The target is a DUF3253 domain-containing protein from Alphaproteobacteria.

Target sequence: MAMPSPNPAQFLSSLLSAVHELTGRRPPPTWTHVDKVQTRLGTANRDAIDAAIRVAVAKGWLRADGDPPSSITLTVGGIKLISPGEAGAKPK

Starting minibinder: MSKEQEEYLKSFSPEEQERLRKAYEELEKNEGEEIEKIVEKYPPGKTYEERLERSEKATDAILKFLKKRGVKDNGYLAFVVELFALKYGLDQ

Modelled complex:
Amino acid sequence: MAMPSPNPAQFLSSLLSAVHELTGRRPPPTWTHVDKVQTRLGTANRDAIDAAIRVAVAKGWLRADGDPPSSITLTVGGIKLISPGEAGAKPK
Amino acid sequence: MSKEQEEYLKSFSPEEQERLRKAYEELEKNEGEEIEKIVEKYPPGKTYEERLERSEKATDAILKFLKKRGVKDNGYLAFVVELFALKYGLDQ
């Protein structure tokens, strides 16, 4: 489908949300495969995913393992960005 | 292995489960004492954010330690580190 490309910020937000959904929203450790993230995003463009991962790692929102990245997880900073209530909420 | 570790493994294919189990058991036998010492450097947190930060720092330290010891597991090592995190209650 030849849709206009989402701007980089929108794609990055979608990536972070996909990781969050796949890791179950519980305290770490919750790593996921980049392949599963790609499937959830519904894109064949792995290079765009890899580039967004690099940006998110540089910003402190993701941790990644592998080169190119094969597994990723949200950091505290990433969780605060996409789910600020979750990061600040006290468990009851 | 604990119930939590077995449940985590169920998310992988049978072949992957066996690979992860073998890697975890070998590393626990050979490096378990040192990994425990690493975890001990990160005291338990009280808030959700503190527990996230602890888990992030401790698992990063474990991952770096194992890579420094020459452990090769491109993309799989993070999942083995998750098994250690579950052993030491870093998800709590």

Every structure and outcome here is a computed prediction, and none has been tested at the bench.

Step 1 makes the binder edits A78K+D91E. A78, in helix 4, rests against target W31, while loop residue D91 grazes target P27, P28 and P29. The pair is expected to lower affinity sharply, and no reliable bound arrangement emerges. Lysine may be too long to fit beside the tryptophan, but either edit could be responsible.

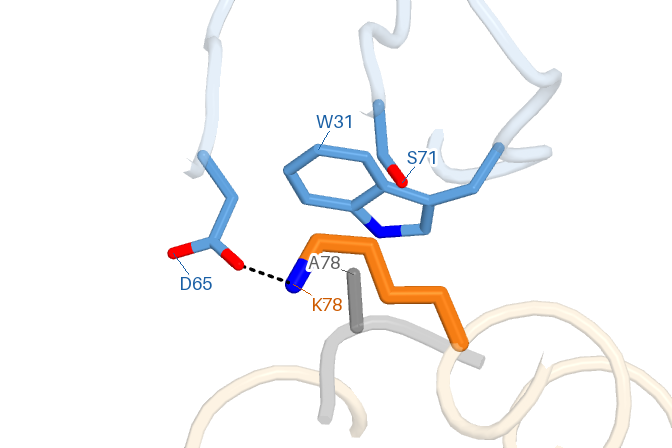
A78K near target W31, D65 and S71, with the old side chain gray, the new one orange and target residues blue. The close-ups each come from a single predicted structure, whose polar contacts are dashed; the text follows the consensus of the predictions, so the two can differ.

Step 2 is F12Y, at a binder loop position that just brushes target H33. With it applied, predicted binding is maintained. The tyrosine sits more fully against H33, while binder A85 loses target P29. The two changes may offset each other, and the starting sequence remains the working design.

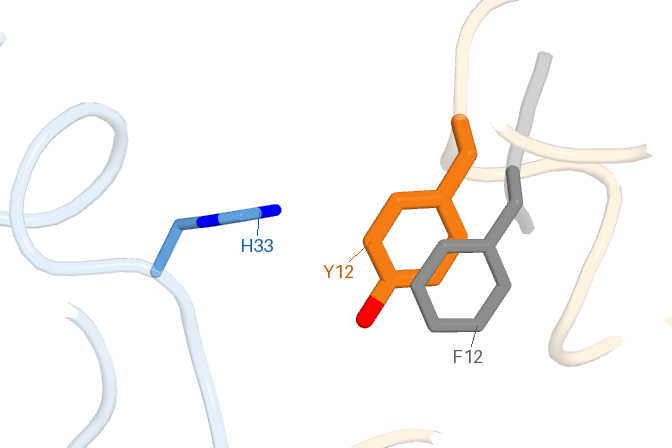
F12Y beside target H33.

Step 3 tries K67R+D91G. Binder K67, in helix 3, forms a salt bridge with target D65, and D91 lies at the edge of the target's prolines. With both edits in place, the binder is predicted to bind far worse and cannot be placed with confidence. Arginine keeps the charge, so a loop loosened by glycine is a reasonable suspect, though unproven.

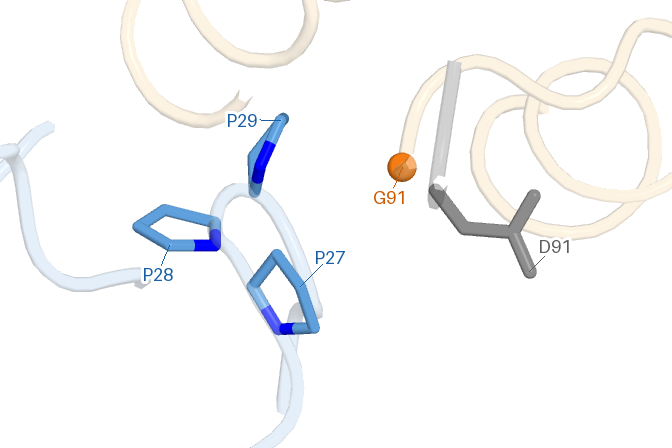
D91G near target P27, P28 and P29.

Step 4 changes that lightly contacting aspartate alone, with D91L. The computed effect on binding is unfavorable, and again there is no dependable complex. Such faint contacts don't explain the loss, though this loop position may prefer a polar side chain.

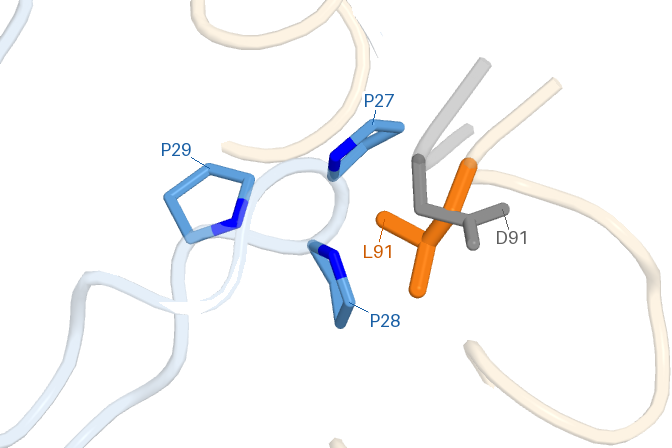
D91L near target P27, P28 and P29.

Step 5 is E56W+L90W. Binder E56, in helix 3, lies against target R63 and T75 and hydrogen bonds to the backbone of target V76. Binder loop residue L90 skims target P28 and P29. Once both tryptophans are in, the design is modelled as a much weaker binder with no settled position. Tryptophan cannot accept a hydrogen bond as glutamate does, and either ring might crowd the interface.

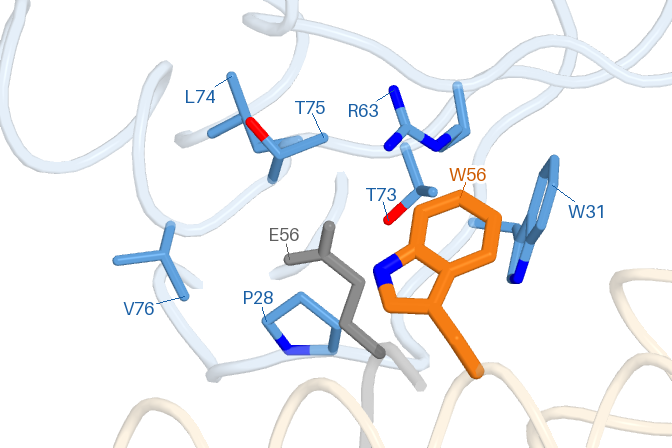
E56W among target residues including W31, R63, T75 and V76.

Step 6 combines Y48L+D91G. Binder Y48, in helix 3, hydrogen bonds to target E86 and touches target A87, while D91 borders the prolines. These edits are expected to lower affinity greatly, leaving no trustworthy complex to inspect. Losing the tyrosine's ring and hydroxyl may matter, but D91G is also shared with step 3.

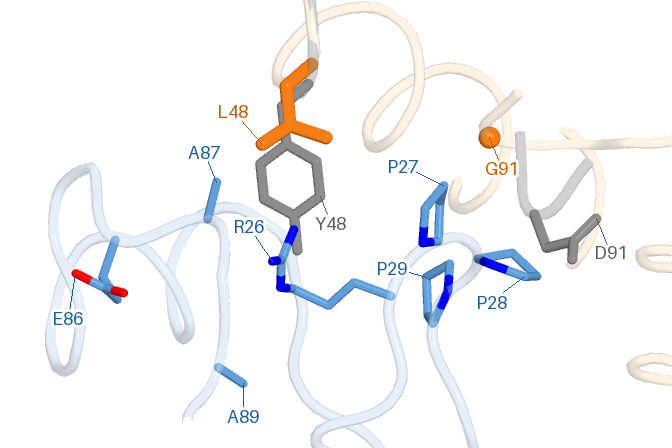
Y48L+D91G with target residues including P27, P28, P29, E86 and A87.

Step 7, K67T, replaces the binder lysine paired with target D65. With threonine there, binding is predicted to hold about steady. The shorter side chain makes no lasting target contact, suggesting that the salt bridge is dispensable here. The edit is not kept.

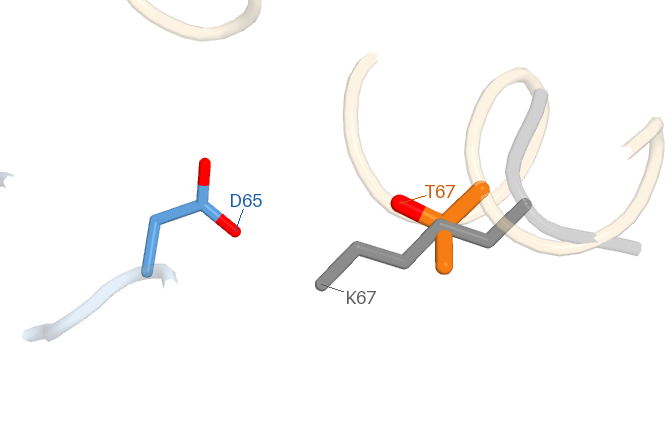
K67T beside target D65.

Step 8 is A78P, at the binder alanine resting on target W31. With it in place, the binder is predicted to bind better, and this becomes the working design. Proline keeps the W31 contact and also reaches target D65. Its compact ring probably fills the space more fully, and may steady the early part of helix 4.

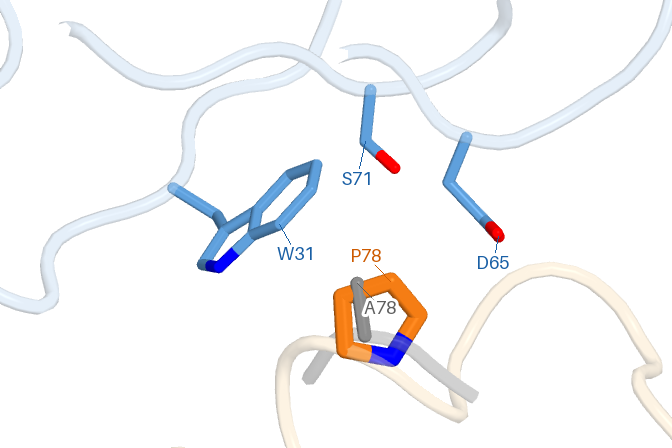
A78P near target W31, D65 and S71.

Step 9 tries Y48D+D60K in binder helix 3. In the working design Y48 touches target E86, and D60 forms a salt bridge with target R63. The modelled effect is unfavorable. D48 has no stable partner, and K60 stays against R63 without the bridge. Both edits bring like charges toward each other, a plausible cost that can't be divided between them.

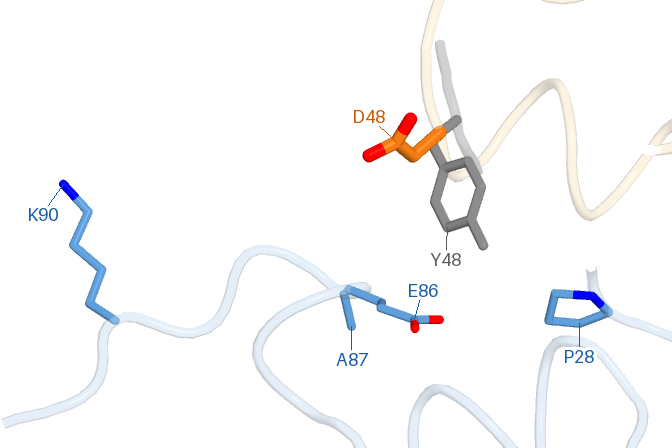
Y48D near target P28, E86, A87 and K90.

Step 10 is T59S. Binder T59, in helix 3, touches target P29 and hydrogen bonds to target R63. Once serine is introduced, the design is predicted to be a far weaker binder. S59 holds neither contact, and binder E82 loses its grip on target W31, although binder E56 gains a salt bridge to R63. Serine retains a hydroxyl, so threonine's methyl probably supplies packing and helps orient that group.

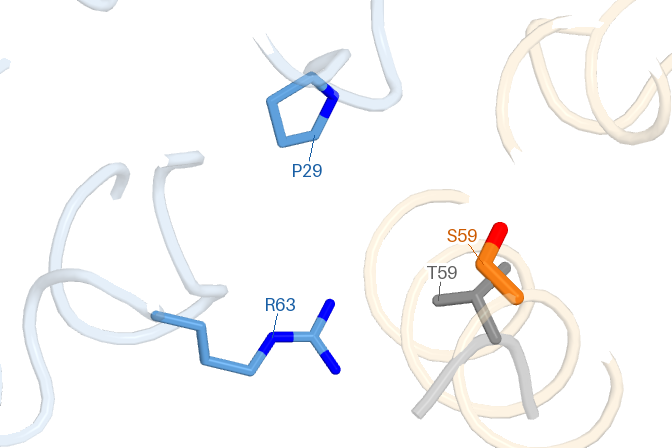
T59S with target P29 and R63.

Step 11 makes E56D+F79D. Binder E56 contacts target T75 and the V76 backbone, while binder F79, in helix 4, nestles among target W31, T32, H33 and S71. The pair is expected to cut affinity severely, and the binder's placement becomes uncertain. Putting a charge into a snug aromatic site is probably costly, though the shortened acid may contribute.

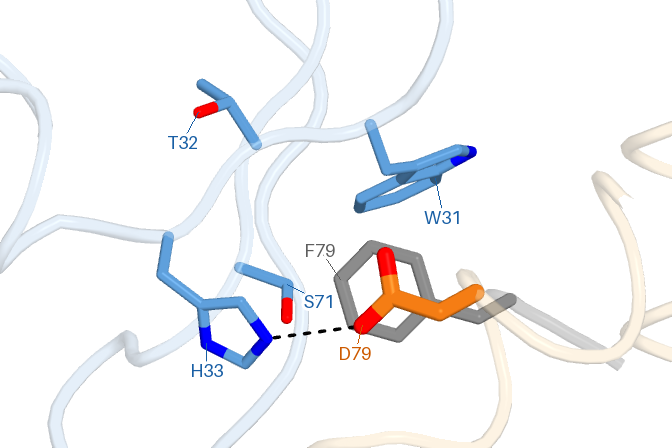
F79D among target W31, T32, H33 and S71.

Step 12 is E56D+T59V, changing the binder residues that hydrogen bond to target V76 and R63, respectively. With both applied, predicted binding is greatly reduced. D56 trades its former contacts for a salt bridge to R63, and V59 only grazes target W31. Valine keeps threonine's shape without its hydroxyl, so position 59 may need both features, although this step doesn't isolate it.

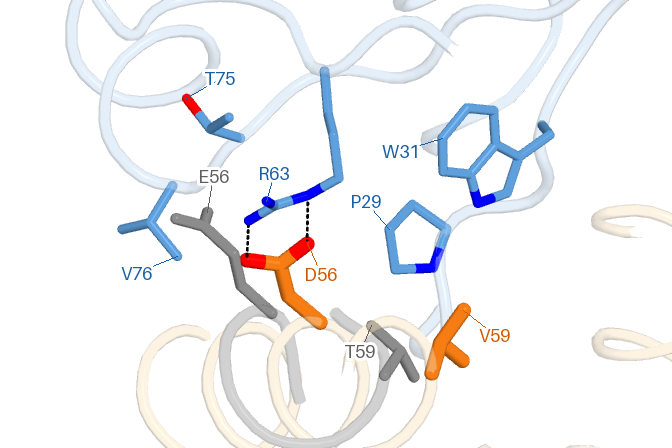
E56D+T59V near target P29, W31, R63, T75 and V76.

Step 13, K67N, again replaces the binder's salt bridge partner for target D65. With asparagine in place, the binder is expected to bind worse. N67 makes no persistent contact, and helix 3 contacts shift: binder Y48 and L52 pick up target P27, while binder L52, S55 and T59 lose contacts with target P28 or P29. Threonine gave up the same bridge harmlessly in the starting design, so bridge loss alone is a poor explanation.

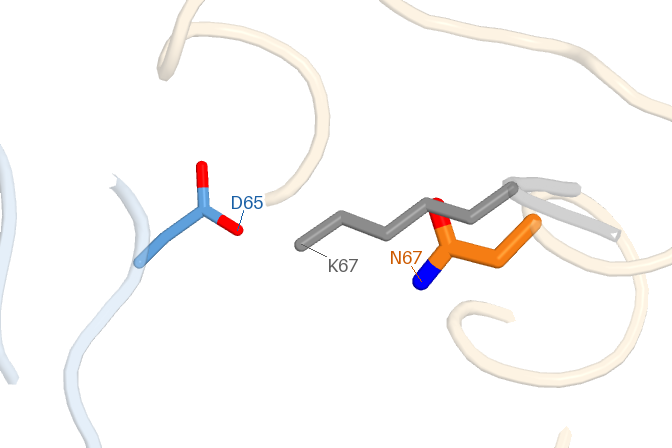
K67N beside target D65.

Step 14 is S11K, at a binder loop position with no regular target contact. The computed effect is favorable, and the edit joins A78P in the working design. The lysine finds no steady partner either. Helix 3 contacts rearrange along the target's prolines much as in step 13, which went the other way, so the contacts don't explain this gain.

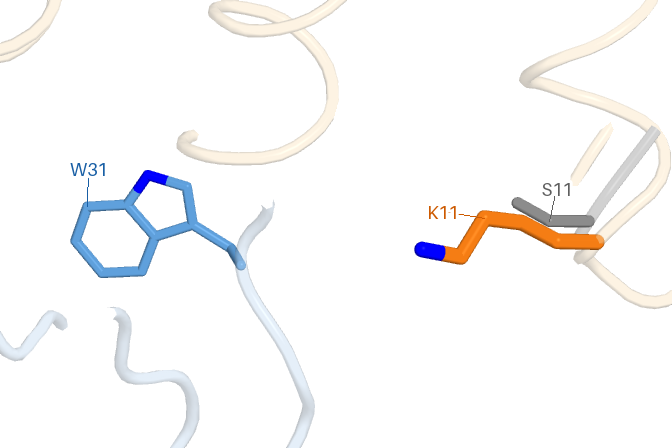
S11K with target W31.

Step 15 tries P78L+E82F in binder helix 4. P78 sits against target W31 and D65, and E82 against target T30 and W31. Once these edits are in, the design becomes a much weaker binder in the prediction, with no convincing docked arrangement. Either larger side chain could overfill the space around W31.

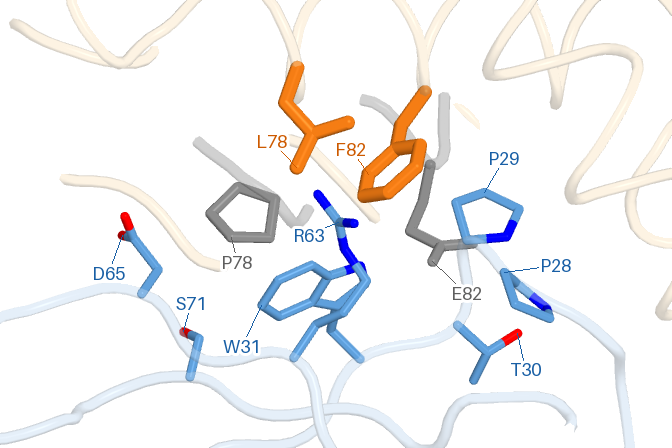
P78L+E82F among target residues including T30, W31 and D65.

Step 16 is Y8R+D73S, in binder helix 1 and a loop, where neither old residue consistently touches the target. The pair is expected to raise affinity, and both edits enter the working design. R8 hydrogen bonds to the backbone of target R26 and P28 and lies along target P28 and T30. S73 hydrogen bonds to target D65, and binder K11 now bonds to the backbone of target W31. Arginine suits exposed carbonyls, and serine replaces an acid near another acid, so either edit could be helping.

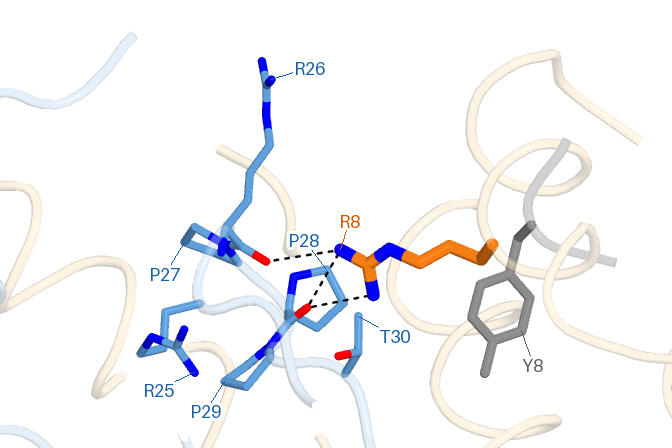
Y8R along target R25 through T30.

Step 17 is L90Y, at the binder loop leucine that now lightly brushes target P27 and P28. With it applied, predicted binding falls steeply. Y90 merely skims target P29, while binder R8 loses its backbone hydrogen bonds and ends up near the like charge of target R26. The larger ring probably does its damage indirectly, by disturbing that arginine's seat.

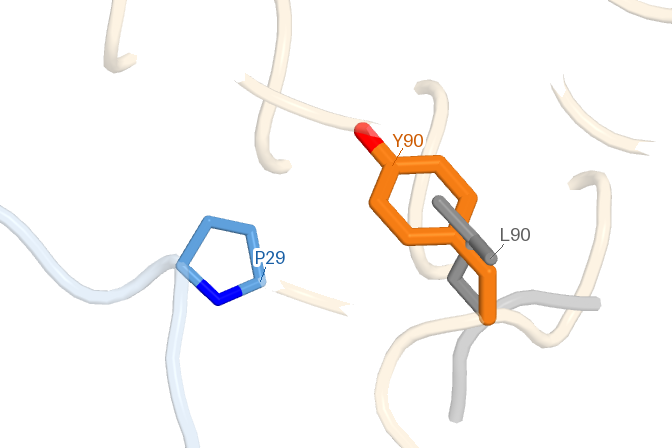
L90Y near target P29.

The best design overall is the one from step 16, carrying Y8R+S11K+D73S+A78P. It is predicted to bind far better than the start, with a confidently modelled interface.

Final sequence: MSKEQEERLKKFSPEEQERLRKAYEELEKNEGEEIEKIVEKYPPGKTYEERLERSEKATDAILKFLKKRGVKSNGYLPFVVELFALKYGLDQ

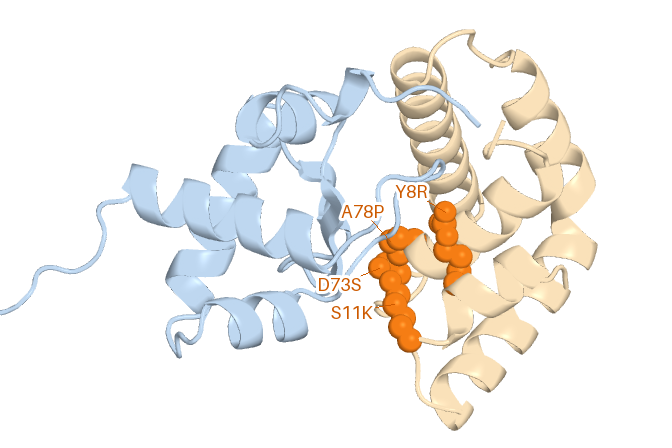
The final complex, with the target pale blue, the binder pale orange and side chains that differ from the start as orange spheres.

The predictions favor a binder that fits closely around target W31 and follows the neighboring prolines. On binder helix 4, that means a compact proline at 78, an aromatic ring at 79 and a glutamate at 82 that reaches the target backbone. On helix 3, the clearest preference is threonine at 59, facing target R63. Binder Y48, E56 and D60 also look worth keeping, though they, like F79 and E82, were changed only in pairs. Around this core, the favored design offers hydrogen bond donors: arginine at 8 and lysine at 11 for the target backbone, and serine at 73 for target D65.

The predictions disfavor serine at binder position 59, tyrosine at 90 and leucine at 91, and every variant that replaces D91 fares worse. Position 67 tolerates threonine in the starting design but suffers with asparagine after A78P. On the weaker evidence of paired edits, they also argue against bulky replacements at 56, 78 and 82, acids at 48 and 79, and a positive charge at 60 opposite target R63.